A nanobody against the epsilon subunit of an ATP synthase

The target is the epsilon subunit of F0F1 ATP synthase from the Parcubacteria group, possibly one domain of it: MNLLQLTVSRVDAPVFDGEVVSVHVPGVAGDMEIMANHEALISPLKAGVIRVDLENGETNRYDIESGTLEISNNHATILI

The starting binder is a 117-residue nanobody: QVQLAESGGGLVQPGGSLRLSCSASGGWDRINSMGWYRQAPGKQRELVASIGLGGSADTNYADSVKGRFTISRDNVEKRVYLEMNNLKPEDTAVYYCNAKVRGISYWGQGTQVTVSS

In silico complex, binder last:
Amino acid sequence: MNLLQLTVSRVDAPVFDGEVVSVHVPGVAGDMEIMANHEALISPLKAGVIRVDLENGETNRYDIESGTLEISNNHATILI
Amino acid sequence: QVQLAESGGGLVQPGGSLRLSCSASGGWDRINSMGWYRQAPGKQRELVASIGLGGSADTNYADSVKGRFTISRDNVEKRVYLEMNNLKPEDTAVYYCNAKVRGISYWGQGTQVTVSS
Repeated sequence: MNLLQLTVSRVDAPVFDGEVVSVHVPGVAGDMEIMANHEALISPLKAGVIRVDLENGETNRYDIESGTLEISNNHATILI
Repeated sequence: QVQLAESGGGLVQPGGSLRLSCSASGGWDRINSMGWYRQAPGKQRELVASIGLGGSADTNYADSVKGRFTISRDNVEKRVYLEMNNLKPEDTAVYYCNAKVRGISYWGQGTQVTVSS
């Protein structure tokens, strides 16, 4: 099973950094779920919830007002 | 970036039929498969049907809908359809269109299907 490298940061503080099974984000053009071995993408995010699915079956959720998702080379970076 | 739009939901009597449509823009040629999922109140979202968009149009159906629902594709109009026949109250849910590109799943906003007497 391939894991995705995920970094979630606020301008002023880190929020999450680690390997995850998937991340679900509220894209402006619609909800998206990102997994390992993805194509590259940059997408603006709207208000909603980021859901992070961890390998142990747990999930983390972060409420956001807006943000930007960039994914490439098996690394997803979300700036909120 | 793929954008999905669903239509065709509504209220129907048991035994009735509906046809859902999902248009895909911004990446049809990169989509590996599309499908329909549904989520009833208090339940997890579950796969209803999927269809491959590559060279093979392989289909998969949940056991609960086999023989009643048919998924199909239209490569010219860049749409996927779900023909739902012999609808039952248990089919009541929000139905979501889904498209899978390498490593990314895109979701529509959902369309309500209500089957009630």

Residues are numbered sequentially along each chain, not by an antibody scheme. All structures and binding outcomes here are predictions, with no measurements behind them.

The site centres on the target strand from G30 to I34 and the loop from M35 to E39. Binder G103 and S105 in CDR3, and W107 just beyond it, form backbone hydrogen bonds with target M35, E33 and D31. Binder I104 rests against target I34, L41 and I71, and Y106 against M32. Binder R30, V101 and R102 gather around target E39. Each design is made from the baseline, the best design so far, and compared with it.

Predicted affinity after S105->F/Y106->N is reduced. In the baseline, these CDR3 residues pair with the backbone of target E33 and cover target M32. The variant has no reliable pose. A small polar asparagine is probably a poor partner for methionine, though the phenylalanine may also contribute.

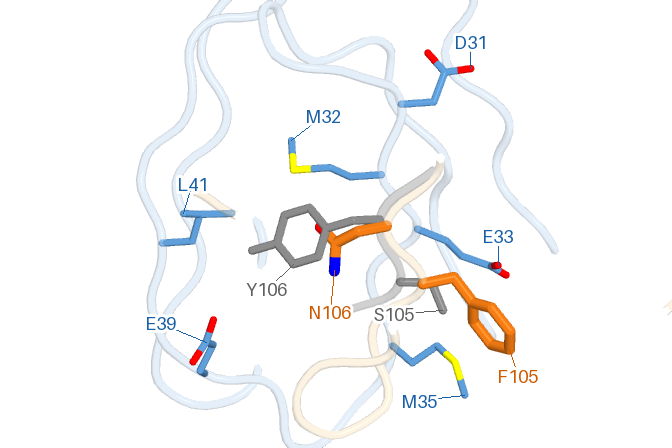
S105->F/Y106->N laid onto the baseline pose near target M32, E33 and L41, with old side chains gray, new ones orange and target residues blue. Dashes in these pictures mark polar contacts in a single prediction; the text goes by what most predictions agree on, which may be fewer bonds.

For R102->M/G103->E/S105->R, we'd expect binding to be much weaker than the baseline's. Binder R102 hydrogen-bonds to the backbone of target N37, H38 and E39, and all three edited positions pair with the target's main chain. The variant cannot be placed with confidence. Methionine lacks arginine's side-chain donors, and glutamate may crowd the space around G103.

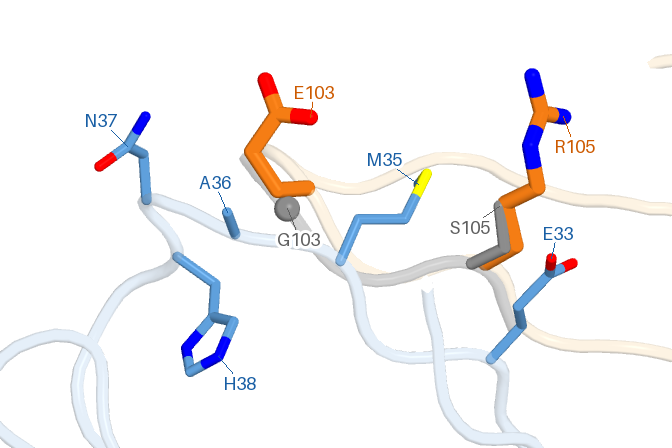
G103->E and S105->R with target E33 and M35 to H38.

The computed call for G103->I/I104->G/Y106->Q is a large loss of binding. Glycine at 104 removes the side chain that meets target I34, L41 and I71, while glutamine puts a polar group in place of the ring on M32. No dependable pose emerges, plausibly because so much nonpolar contact is gone. A branched residue at 103 may add strain.

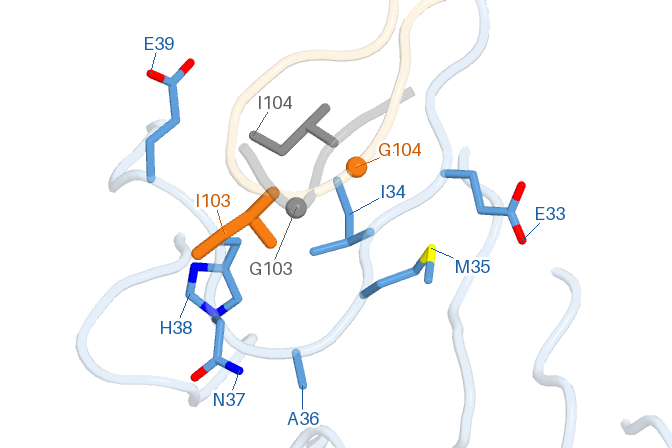
I104->G and G103->I laid onto the baseline pose along target E33 to E39.

Modelled affinity after R30->L/V101->L is sharply reduced. Binder R30, in CDR1, forms a salt bridge with target E39, and V101 lies against the same glutamate. Leucine cannot supply the positive charge, and at 101 it is bulkier than valine. Either could explain why the variant finds no settled position.

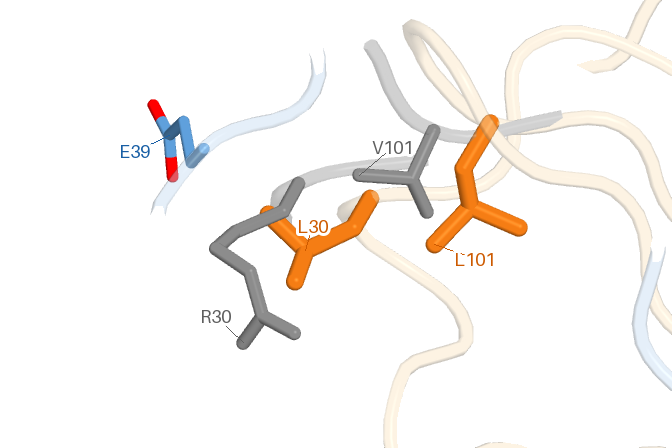
R30->L and V101->L with target E39.

With R30->Y/S105->F/Y106->S, we'd expect binding to fall far below the baseline's. Tyrosine cannot form the salt bridge to target E39, serine leaves little to cover M32, and a large ring enters the position paired with E33. The pose is uncertain, and the three effects cannot be separated.

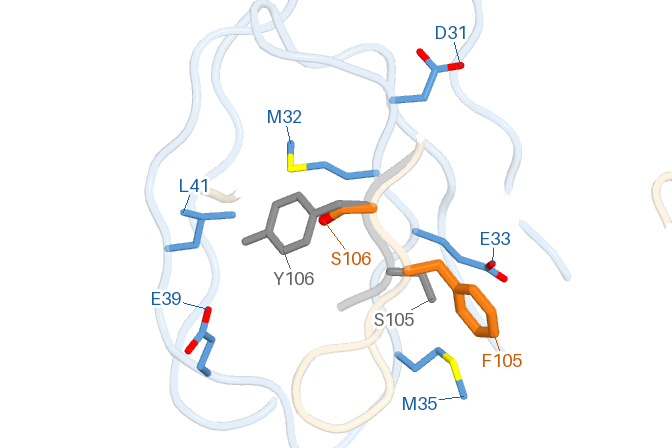
S105->F and Y106->S laid onto the baseline pose near target M32, E33 and L41.

The predicted verdict on R30->A/G103->D/S105->F is a large loss. The charge facing target E39 disappears, and both residues that pair with M35 and E33 grow. No credible pose remains. Removing a positive charge and adding a negative one probably suits this acidic site poorly.

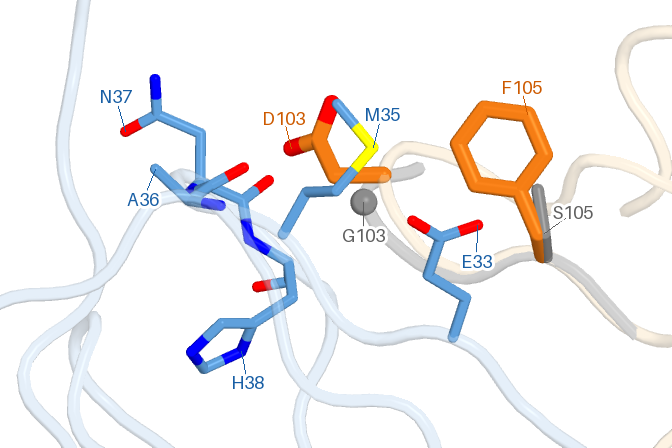
G103->D and S105->F laid onto the baseline pose near target E33 and M35 to H38.

Computed affinity after G103->S/S105->G is greatly reduced. Both new residues could in principle keep the backbone bonds to target M35 and E33, yet the binder is no longer placed reliably. Position 103 may need glycine's small size or its unusual backbone angles, while glycine at 105 may loosen the strand.

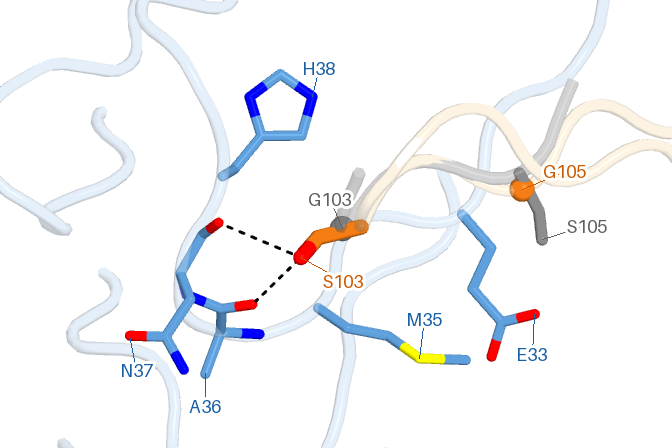
G103->S and S105->G with target E33 and M35 to H38.

For N32->L/S105->N, we'd expect binding to be stronger than the baseline's. Binder N105 keeps the backbone pairing with target E33 and adds a further hydrogen bond to it, as suits an amide beside a glutamate. Binder R30 also now packs against target E39. Binder position 32, in CDR1, has no lasting target contact before or after. The new bond is the likeliest explanation, although the edits are not tested apart. Both enter the baseline.

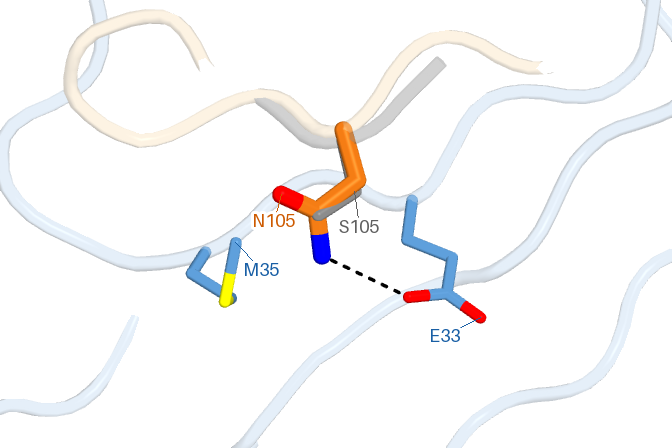
S105->N with target E33 and M35.

The modelled call for R102->T/Y106->I is a large loss. The baseline's R102 pairs with the backbone of target E39, and Y106 covers M32. The variant yields no trustworthy pose. Threonine is far shorter than arginine, and isoleucine has no flat ring, so hydrophobicity alone may not suffice at 106.

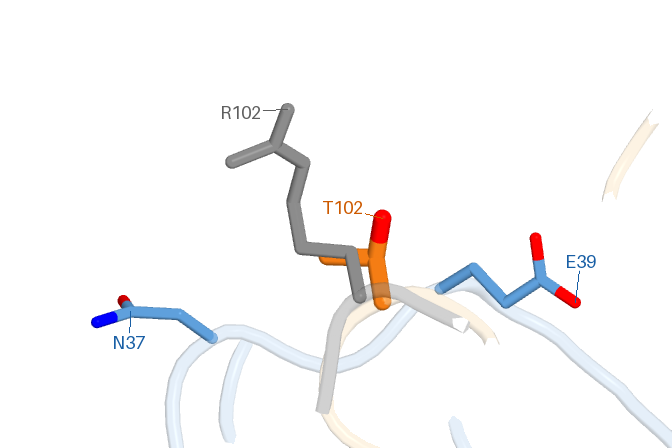
R102->T with target N37 and E39.

Predicted affinity after L53->M/G55->E/A57->G is improved. These CDR2 positions make no steady contact with the target in either design, so the contacts do not explain the gain. All three edits are carried forward.

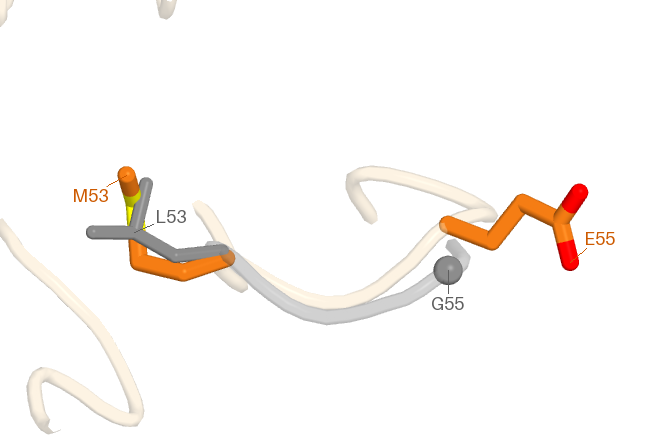
L53->M and G55->E, with no target residue near enough to draw.

For V101->L/R102->P/N105->S, we'd expect much weaker binding than the baseline's. Binder L101 loses valine's contact with target E39. P102 only grazes N37 and H38, giving up the hydrogen bonds to them and to E39. S105 keeps just the backbone pairing with E33. The unedited I104 also loses target L41 and I71, which suggests that disturbing one end of CDR3 can unseat its hydrophobic centre.

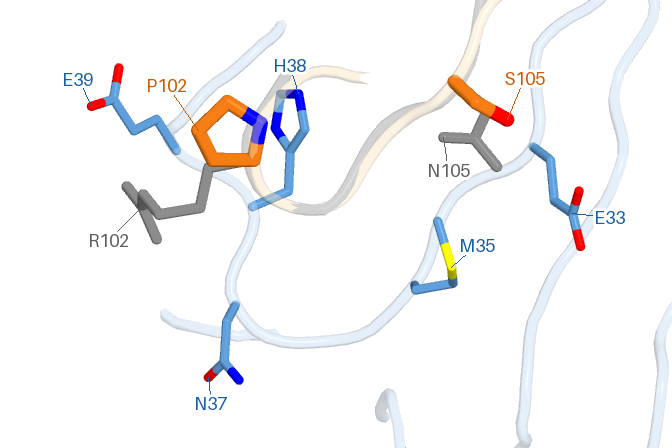
N105->S and R102->P with target E33, M35 and N37 to E39.

The computed call for G103->A/N105->Q is a large loss. Each side chain gains only one carbon, yet the pairing with target M35 and E33 gives way to an uncertain pose. A methyl group may already be too much at 103, or the longer amide may miss the bond that asparagine makes to E33.

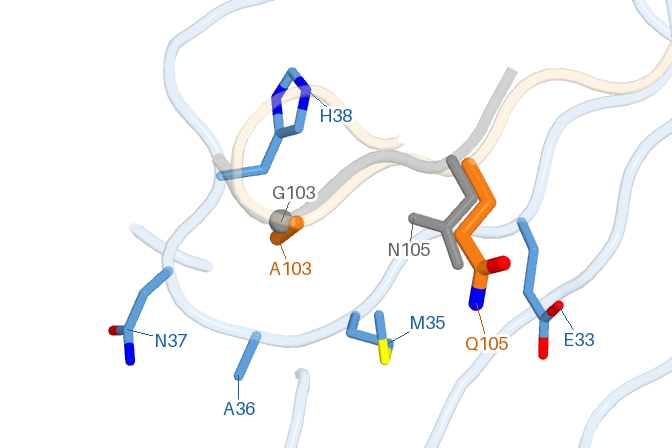
G103->A and N105->Q with target E33 and M35 to H38.

Modelled affinity after R30->I/R102->G/G103->R is steeply reduced. The edits remove both the arginine that bridges to target E39 and the one that reaches N37 and H38. No convincing pose is found. A new arginine at 103 does not compensate, perhaps because it displaces the glycine paired with M35.

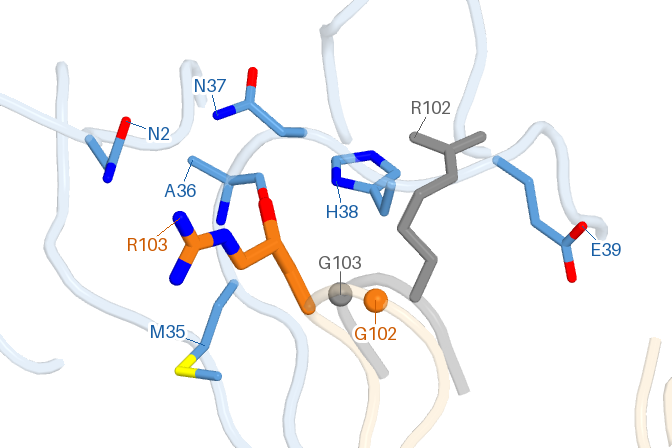
G103->R and R102->G with target N2 and M35 to E39.

With V101->R/G103->S, we'd expect binding to be far weaker than the baseline's. Arginine might seem a good replacement for the valine against target E39, but the variant has no well-defined pose. Every design that replaces G103 has fared badly, so losing the glycine opposite M35 may mask whatever R101 offers.

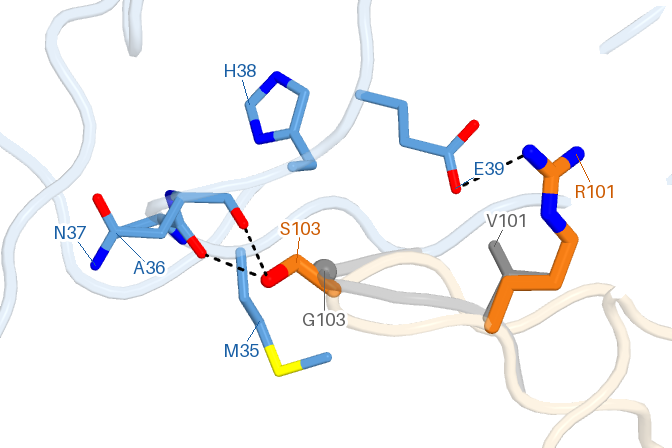
G103->S and V101->R with target M35 to E39.

The predicted call for G52->N/Y106->F is a gain. Binder F106 keeps tyrosine's contact with target M32 and also packs against L41. Dropping the hydroxyl plausibly lets the ring sit better between these nonpolar side chains. Position 52, in CDR2, has no stable target contact as either residue, though an indirect effect is possible. Both edits join the baseline.

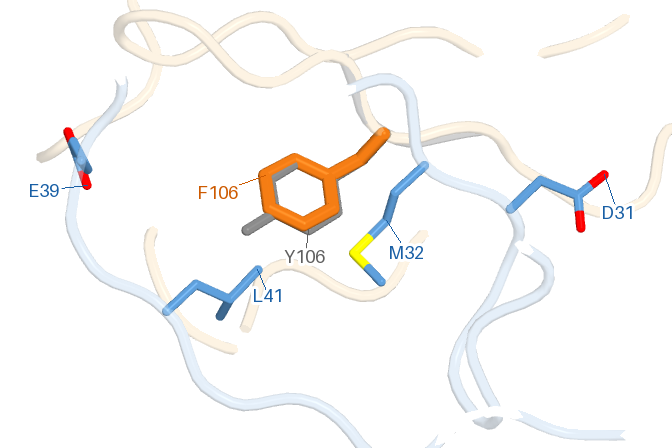
Y106->F with target D31, M32, E39 and L41.

Computed affinity after R30->L/R102->P/N105->S is greatly reduced. Binder L30 loses both the salt bridge and the packing with target E39. P102 still touches E39 and pairs with its backbone, but no longer bonds to N37 and H38, and S105 gives up the extra bond to E33. Backbone pairing survives at both 102 and 105, which suggests that the side chains add much to it.

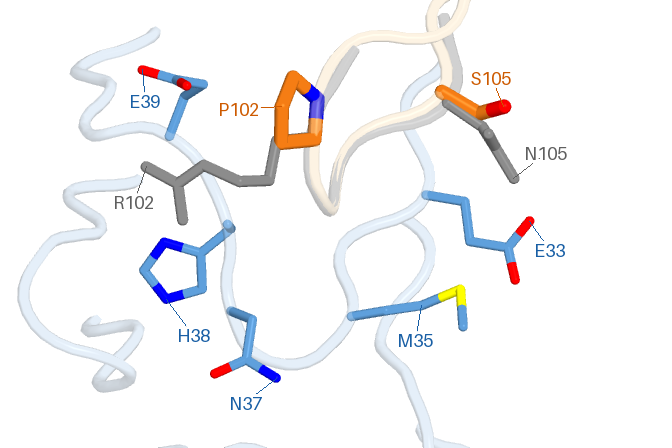
R102->P and N105->S with target E33, M35 and N37 to E39.

The best design overall is the baseline carrying N32->L/G52->N/L53->M/G55->E/A57->G/S105->N/Y106->F. It is predicted to bind far better than the starting nanobody, with moderate confidence in the modelled interface.

Its sequence is: QVQLAESGGGLVQPGGSLRLSCSASGGWDRILSMGWYRQAPGKQRELVASINMGESGDTNYADSVKGRFTISRDNVEKRVYLEMNNLKPEDTAVYYCNAKVRGINFWGQGTQVTVSS

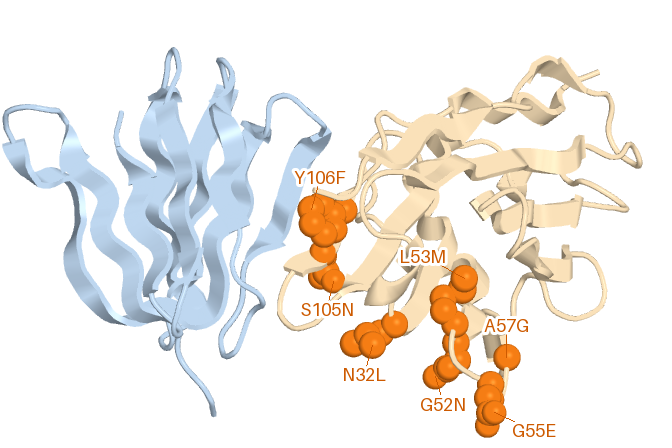
The final complex, with the target pale blue, the binder pale orange and side chains that differ from the start as orange spheres.

The predictions favor a binder that lays CDR3 along the target's strand, with the backbones of positions 103, 105 and 107 paired to target M35, E33 and D31. Position 103 appears to want glycine, since even the designs with alanine or serine there fare poorly. The nonpolar patch of target M32, I34, L41 and I71 is best served by a hydrophobic side chain such as isoleucine at 104 and an aromatic ring at 106, with phenylalanine in the best design. At 105, asparagine's short amide adds a bond to target E33.

Around the target's loop, the models favor arginine at 30 for the salt bridge to E39, a compact valine at 101, and arginine at 102 to reach the backbone of N37 and H38. Binder Q1 and Q3 complete the interface at target L41, S43 and A29, and CDR2 can accept changes away from the contact surface.

Because edits always come in groups, each single-position preference is an inference. Taken together, the predictions argue against removing either arginine, adding any side chain at 103, enlarging 101, stripping 104, placing a bulky residue at 105 or giving up the ring at 106.